# A nanobody against pyridoxal phosphate homeostasis protein

The binder covers a mostly helical surface of pyridoxal phosphate homeostasis protein from Planctomycetota, where charged and greasy side chains mingle beside a loop. All structures and outcomes here come from a computer model, so they are plausible predictions that no measurement has checked.

Target sequence: MEAAERVAANVAGVRERIATAAKRAGRDPREITLVAITKSQGRAIFPLLAAAGVQDVGENRALEAIEKSAGAPPGLRWHLAGHLQTNKVRKALGLFRIIHSVDSLRLARAINAEAPRGLPVGRPRDGMIDAFVEINSGEQQKSGLASIQLPAFLEEARTLACIRWIGLMTMAPYSDDPESARPHFRRLRELRDASVMRGFKTLKGLSMGMTGDFEVAVEEGATHVRIGRALFEGLR

Starting nanobody: QVQLVESGGGLVQAGGSLRLSCAASGFSFRYYIMYWYRQAPGKEREWVAAIDTFDGATEYADSVKGRFTISRDNAKNTVYLQMNSLKPEDTAVYYCYVFARGAYWGQGTQVTVSA

Structure prediction before any mutation:
């Protein structure tokens, strides 16, 4: 009751901020998917999110997420936003339909090899796994594909029949100033546009923007924003 | 309109050095990957080096590693190719290239390395 009302209010507030940023940029707010990052919450959160109209949930740790998903409402779309080790791919694909963190051909091949097996209910048509390529922000980041490698990556990755490459993902460096993220988001959009123009026409998504900078990300073209803390304010 | 203008080519003896420049305009330079390619007579155009203008990350073809250095100056919208320890097999027309809403090539600059 109190928690459900709090979650609903927080979701509504975040959606209102997304819509305002989209309108400033001349965009339709329906183009932007809110991915609720639930890593700080237990399994009780999933019914509350579903009741608030959130269908897309994201987790950073695959095996922990699988345990938490027990009893979750049907119809949720599960996003893996964190690093995925190749030896955990089979288990991860038992839950996750969308992977935001693919940053190597080795991982992409592991996903492709496991995708035909035992896919969960509600998977995309034809057994495909949807994936973003993660691009590092170019600083001290330890994850993400180097941007210079993206053309060669995509040429090889397009041969992987069980993966639909739906976009690019990045995480901007942390800053107290959301505007500091804008160059990083613009860079990702330009890389996406170049890839589409080179013939990778499905690569239209931009997964970028988190609690501290999602309005800027929306202004720069984000299609998926990954929001955690702002959705759960006031919960204990 | 995207424009790429190369300069700095010329005749040089083996072991010498040249610095090529590529002045770019018509796009938001700092957000793209810029490339050098080269084409020797009778051969196909081949990749030489690349730089991400945003963060300065670079890559090189194996044939030029340790001898060539790509760099950029975002204030001047310019990419450079410093070519050291030049060999006769480096003789080619050198092209600047970007993919920005389409493929764009410069007109090229001739580099000739004599024995």
């Amino acid at each position: 009751m109190e928690a459900a009302e709090r979650v609903a209010a927080n979701v509504a507030g975040v959606r209102e901020r997304i819509a305002t940023a989209a309108k400033r940029a001349g965009r339709d707010p329906r183009e932007i998917t809110l991915v609720a990052i639930t890593k700080s919450q237990g399994r009780a959160i999933f019914p509350l999110l579903a009741a608030a109209g959130v269908q897309d949930v994201g987790e950073n740790r695959a095996l922990e997420a699988i345990e938490k998903s027990a009893g979750a409402p049907p119809g949720l779309r599960w996003h893996l936003a964190g690093h995925l080790q190749t030896n955990k791919v089979r288990k991860a694909l038992g839950l996750f339909r969308i992977i935001h963190s693919v940053d190597s051909l080795r991982l992409a091949r592991a996903i492709n090899a496991e995708a035909p097996r035992g896919l969960p209910v509600g998977r995309p048509r034809d057994g495909m796994i949807d994936a973003f390529v993660e691009i590092n922000s170019g600083e001290q980041q330890k994850s993400g594909l180097a941007s210079i490698q993206l053309p060669a990556f995509l040429e090889e990755a397009r041969t992987l029949a069980c993966i639909r490459w739906i976009g690019l993902m990045t995480m901007a460096p942390y800053s107290d100033d959301p505007e500091s993220a804008r160059p990083h988001f613009r860079r990702l959009r330009e890389l996406r546009d170049a890839s589409v123009m080179r013939g990778f026409k499905t690569l239209k998504g931009l997964s970028m923007g988190m609690t501290g900078d999602f309005e800027v990300a929306v202004e720069e073209g984000a299609t998926h924003v990954r929001i955690g803390r702002a959705l759960f304010e006031g919960l204990r | 309109q995207v424009q790429l203008v190369e300069s700095g080519g010329g005749l040089v003896q083996a072991g010498g050095s040249l610095r090529l420049s590529c002045a770019a305009s018509g796009f938001s330079f700092r957000y793209y990957i810029m490339y050098w390619y080269r084409q020797a007579p009778g051969k196909e155009r081949e990749w030489v080096a690349a730089i991400d203008t945003f963060d300065g990350a670079t890559e090189y073809a194996d044939s030029v590693k340790g001898r060539f250095t790509i760099s950029r100056d975002n204030a001047k919208n310019t990419v450079y190719l410093q070519m050291n320890s030049l060999k006769p097999e480096d003789t080619a027309v050198y092209y600047c290239y970007v993919f920005a809403r389409g493929a764009y090539w410069g007109q090229g600059t001739q580099v000739t390395v004599s024995a």

Numbering runs sequentially along each chain, without an antibody scheme. In the starting nanobody, CDR1 residues Y31 and Y32 meet the target helix bearing P183, R186, R187 and E190, and F99 of CDR3 rests farther along it. In CDR2, D52 hydrogen-bonds to target S147, both D52 and D55 form salt bridges with target R187, and F54 lies against target P183, H184 and R187.

Each step mutates the binder and is compared with the incumbent, the best design so far.

## Step 1

Problem: Can you tell me whether Y31Q with F99Q damages the interface?

Solution: Yes, binding is predicted to suffer. Binder Y31 lies against target P183, R186, R187 and E190, and F99 against A194, M197 and R198. The variant cannot be placed reliably. Glutamine lacks a broad aromatic face, so lost packing is a plausible cause, though the two sites cannot be separated. The starting design stays.

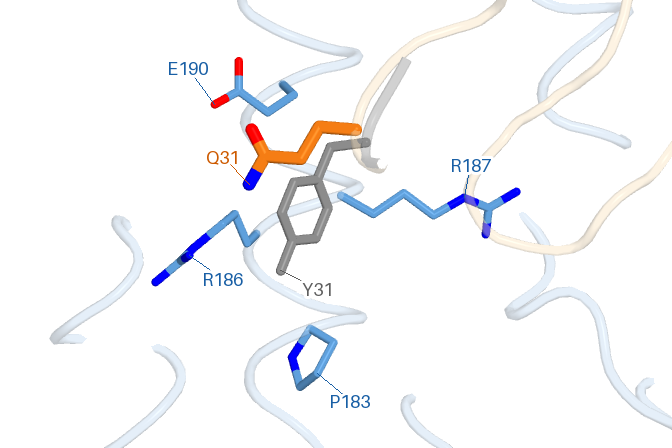
Y31Q near target P183, R186, R187 and E190, with the old side chain gray, the new one orange and target residues blue. Only one of the repeated predictions is pictured each time, with dashes for its possible hydrogen bonds; the text counts only contacts that most of the models share.

## Step 2

Problem: Are S28E, Y31F and F99Y together a gain, a loss or neutral for binding?

Solution: A predicted loss. Binder S28 has no lasting target contact and gains a negative charge, while one interface ring sheds a hydroxyl and the other acquires one. The model finds no dependable binding mode, leaving no new contacts to show which mutation matters. None is kept.

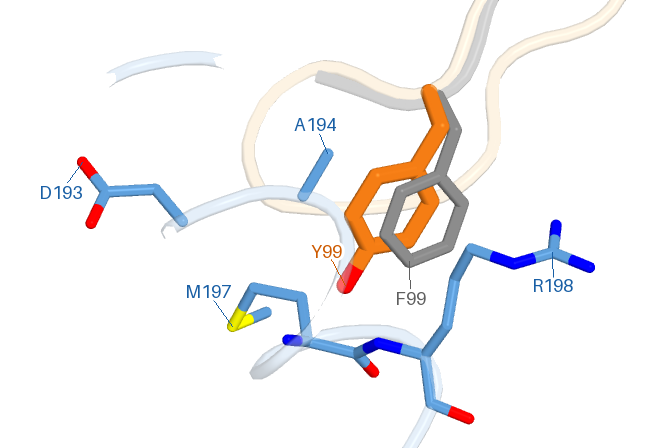
F99Y beside target D193, A194, M197 and R198.

## Step 3

Problem: Would A57L with F99Y hurt how this binder sticks to the target?

Solution: Yes, it is predicted to hurt. Binder A57 in CDR2 only grazes target I148, and F99 rests on A194, M197 and R198. With both side chains enlarged, the placement becomes uncertain. Either could be responsible, and the starting design remains the incumbent.

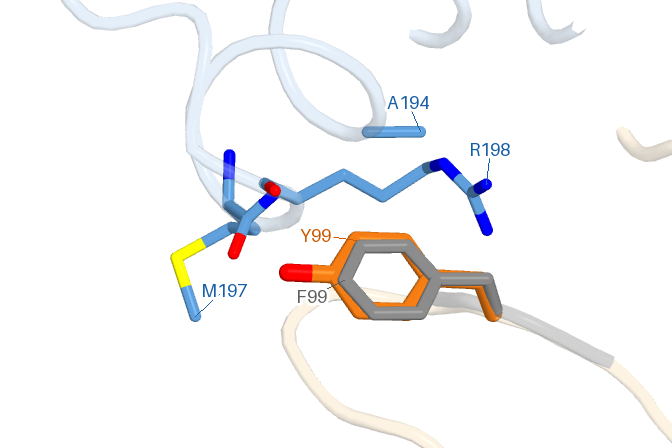
F99Y with target A194, M197 and R198.

## Step 4

Problem: Does combining D55N, R101S and A103E damage the interface?

Solution: No, it is predicted to benefit binding. Binder position 55 gives up its salt bridge to target R187 and, as asparagine, only brushes S137, G138 and R187. In CDR3, S101 skims target M197 as the arginine did, and E103, like the alanine, finds no steady partner. Binder I33 gains packing on target S147.

These contacts do not readily explain the gain, and no single mutation can claim it. All three enter the new incumbent.

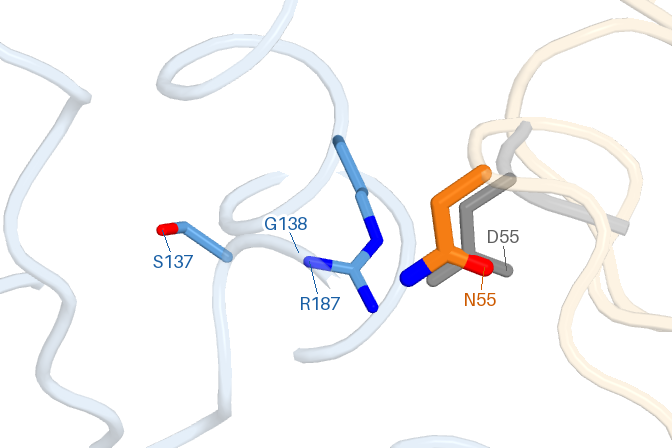
D55N near target S137, G138 and R187.

## Step 5

Problem: How would you label Y31F with A57L: gain, loss or neutral?

Solution: A loss in predicted binding. Binder F31 keeps the tyrosine's contacts with target P183, R186 and R187 but loses E190. L57 packs against target A146, whereas the alanine grazed I148. The missing hydroxyl may matter, or the bulkier leucine may disturb how CDR2 sits. The incumbent stands.

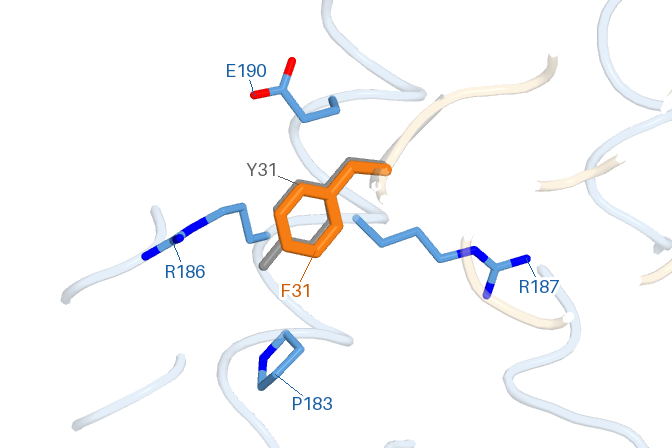
Y31F alongside target P183, R186, R187 and E190.

## Step 6

Problem: Would I51L with F99Y weaken the binder's hold?

Solution: Yes, it is predicted to hurt badly. Binder I51 has only marginal contact with target I148, while F99 sits on A194, M197 and R198. No credible complex emerges for the variant. Leucine branches differently from isoleucine and might alter the support beneath CDR2, but this pair alone cannot establish that. Both are dropped.

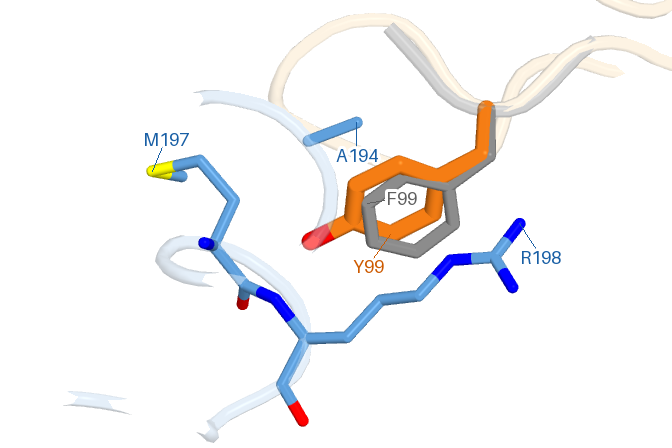
F99Y next to target A194, M197 and R198.

## Step 7

Problem: Can you tell me whether F99Y alone damages the interface?

Solution: No, the model expects it to benefit binding. The binder's ring keeps target A194 and M197 and trades R198 for D193. Tyrosine preserves the aromatic face and adds a polar tip, which may suit this border between greasy and charged surface.

Other contacts shift too. Binder S101 now hydrogen-bonds to target E190, including through backbone, and F54 reaches target G138. Binder Y31 lets go of R186 and E190, and S28 loses a hydrogen bond it makes to R186 in the previous design. Y99 joins the incumbent, and its success here points to I51L as the trouble in step 6.

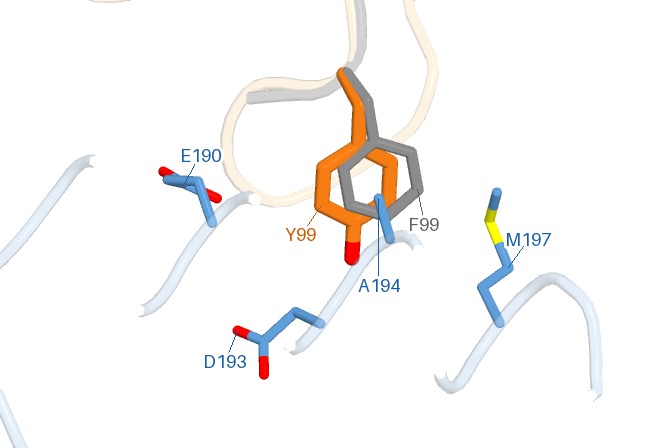
F99Y among target E190, D193, A194 and M197.

## Step 8

Problem: Is Y32S with I33R a gain, a loss or neutral?

Solution: A large predicted loss. Binder Y32 both packs against and hydrogen-bonds to target E190, and I33 sits on S147 and I148. The variant has no trustworthy placement. Serine is probably too short to replace the tyrosine, and a long, charged arginine may fit poorly against I148. Either could explain the result, and neither is kept.

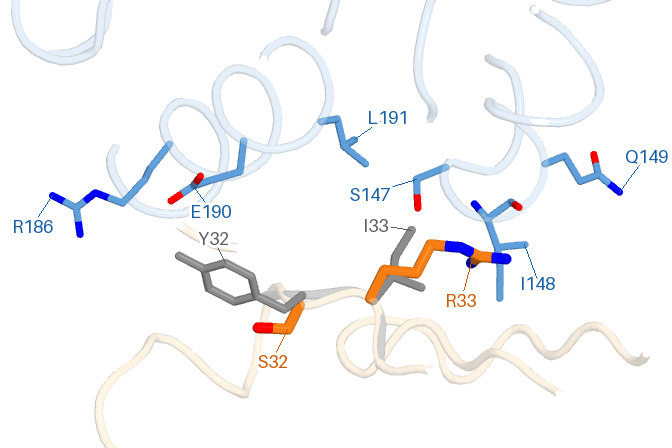
I33R and Y32S near target S147, I148 and E190.

## Step 9

Problem: Would I51W with E59S hurt binding?

Solution: Yes, a steep drop is predicted. Binder I51 only skims target I148, while E59 packs on it and hydrogen-bonds to Q149. The model cannot settle on a position for the variant. Tryptophan may crowd CDR2, and serine probably lacks the reach for glutamate's contacts. The incumbent is unchanged.

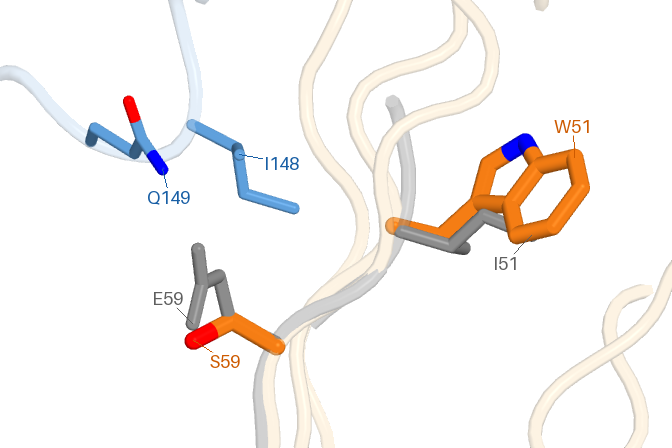
E59S and I51W beside target I148 and Q149.

## Step 10

Problem: Does A57L by itself damage the interface?

Solution: Yes, predicted binding suffers greatly. Binder A57 makes only glancing contact with target I148, yet leucine here leaves no reliable complex. Together with steps 3 and 5, this suggests that the site tolerates extra bulk poorly, even when the larger side chain can reach the target. Alanine stays.

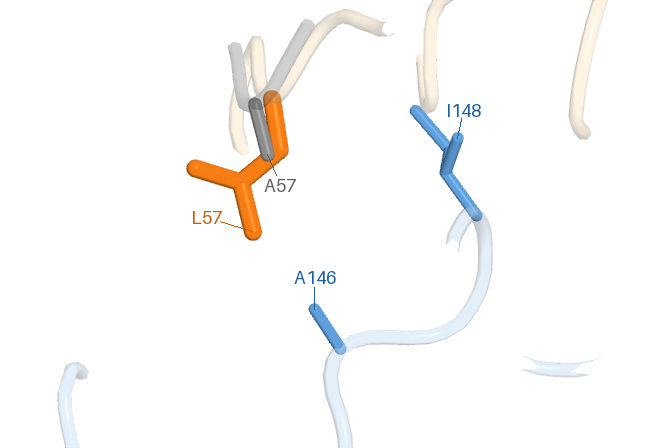
A57L near target A146 and I148.

## Step 11

Problem: Which label fits Y35L with Y99R: gain, loss or neutral?

Solution: Loss, and the predicted drop is large. Binder Y35 brushes target R198, and Y99 lies on D193, A194 and M197. With both rings gone, the binder's position is unresolved. Arginine could in principle pair with D193 but may cover A194 and M197 poorly, and Y35L may contribute as well. Both tyrosines are retained.

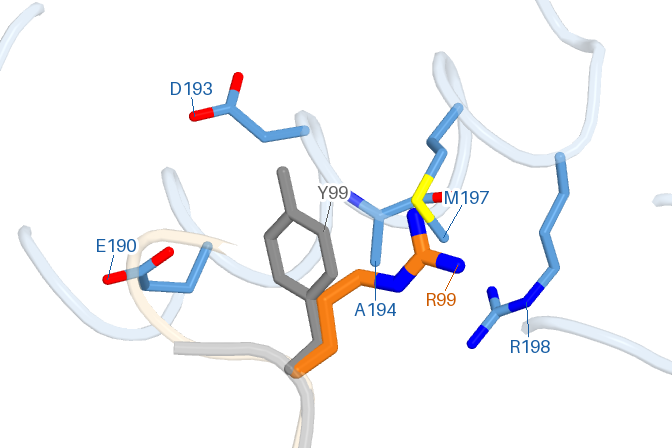
Y99R with target D193, A194, M197 and R198.

## Step 12

Problem: Would S28T, Y31F and T53S together hurt how the binder sticks?

Solution: No, the model predicts no real effect. Binder positions 28 and 53 lack steady target contacts before and after. F31 keeps target P183 and adds packing on H184 and a backbone hydrogen bond to R187, while binder D52 gains contact with I148.

The added contacts bring no net advantage. The hydroxyl at 31 seems dispensable here, perhaps because, unlike in step 5, the tyrosine has already left E190. The incumbent stays.

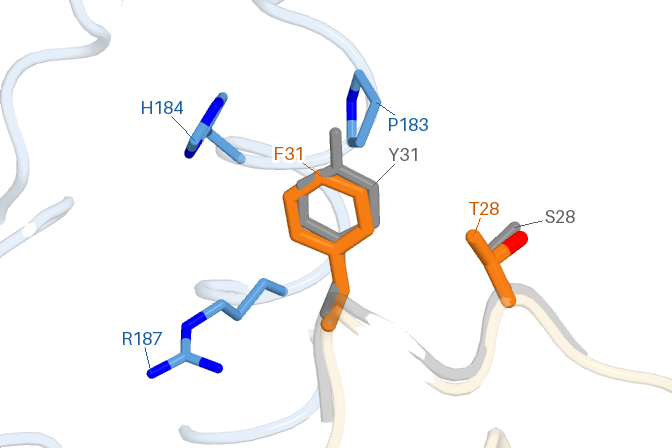
Y31F and S28T, shown with target P183, H184 and R187.

## Step 13

Problem: Can you tell me whether S28E with I33H damages the interface?

Solution: No, binding is predicted to improve. Binder position 28 goes from having no steady partner to forming a salt bridge with target R186. H33 preserves the isoleucine's packing on S147 and I148 and adds a hydrogen bond to S147, as a compact ring with polar nitrogens can.

Either or both may drive the gain, and both are carried forward. S28E also appears in the losing set of step 2, so its company may matter.

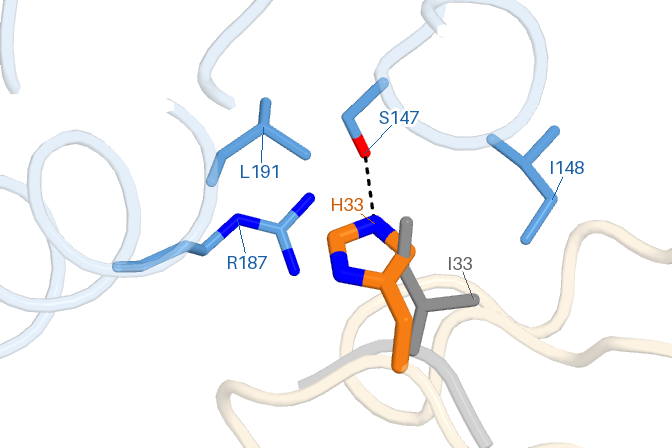
I33H beside target S147, I148, R187 and L191.

## Step 14

Problem: Is N55D a gain, a loss or neutral?

Solution: A large predicted loss. Binder N55 now lightly touches target E139, and restoring aspartate leaves no convincing placement. Charge repulsion is a reasonable inference. The starting design accommodates D55 through a salt bridge to R187, but the surroundings appear to have shifted since then. Asparagine stays.

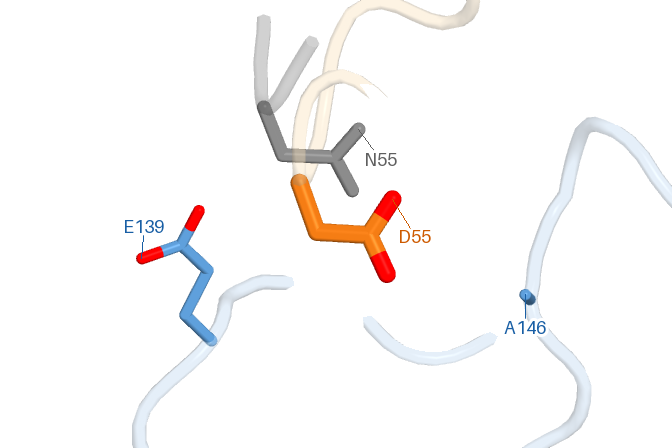
N55D near target E139 and A146.

## What this target wants

The best design is the incumbent from step 13, carrying S28E, I33H, D55N, F99Y, R101S and A103E. Its predicted binding is far better than the start's, and its interface is modelled with confidence.

Final nanobody: QVQLVESGGGLVQAGGSLRLSCAASGFEFRYYHMYWYRQAPGKEREWVAAIDTFNGATEYADSVKGRFTISRDNAKNTVYLQMNSLKPEDTAVYYCYVYASGEYWGQGTQVTVSA

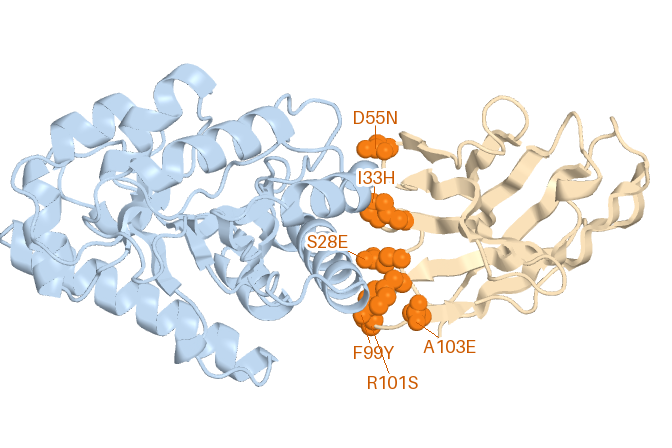
The whole final complex, with the target pale blue, the binder pale orange and side chains that differ from the start as orange spheres.

The predictions favor acidic partners for the target's arginines: binder E28 for R186 and D52 for R187. Target E190 takes hydrogen bonds from binder Y32 and S101. Target S147 bonds with binder H33 and D52, while neighbouring I148 is covered by H33, A50 and E59.

Aromatic rings supply much of the remaining packing. Binder position 31, tyrosine or phenylalanine in the later designs, covers target P183, and F54 rests on H184. Tyrosine is favored at binder 99, against target D193, A194 and M197, with E103 also lying on M197.

The predictions argue most directly against leucine at binder 57 and against returning a negative charge to 55 near target E139. With less certainty, since these mutations come in pairs, they also discourage replacing I51, shortening Y32 or E59, putting arginine at 33, and removing the rings at 31, 35 or 99.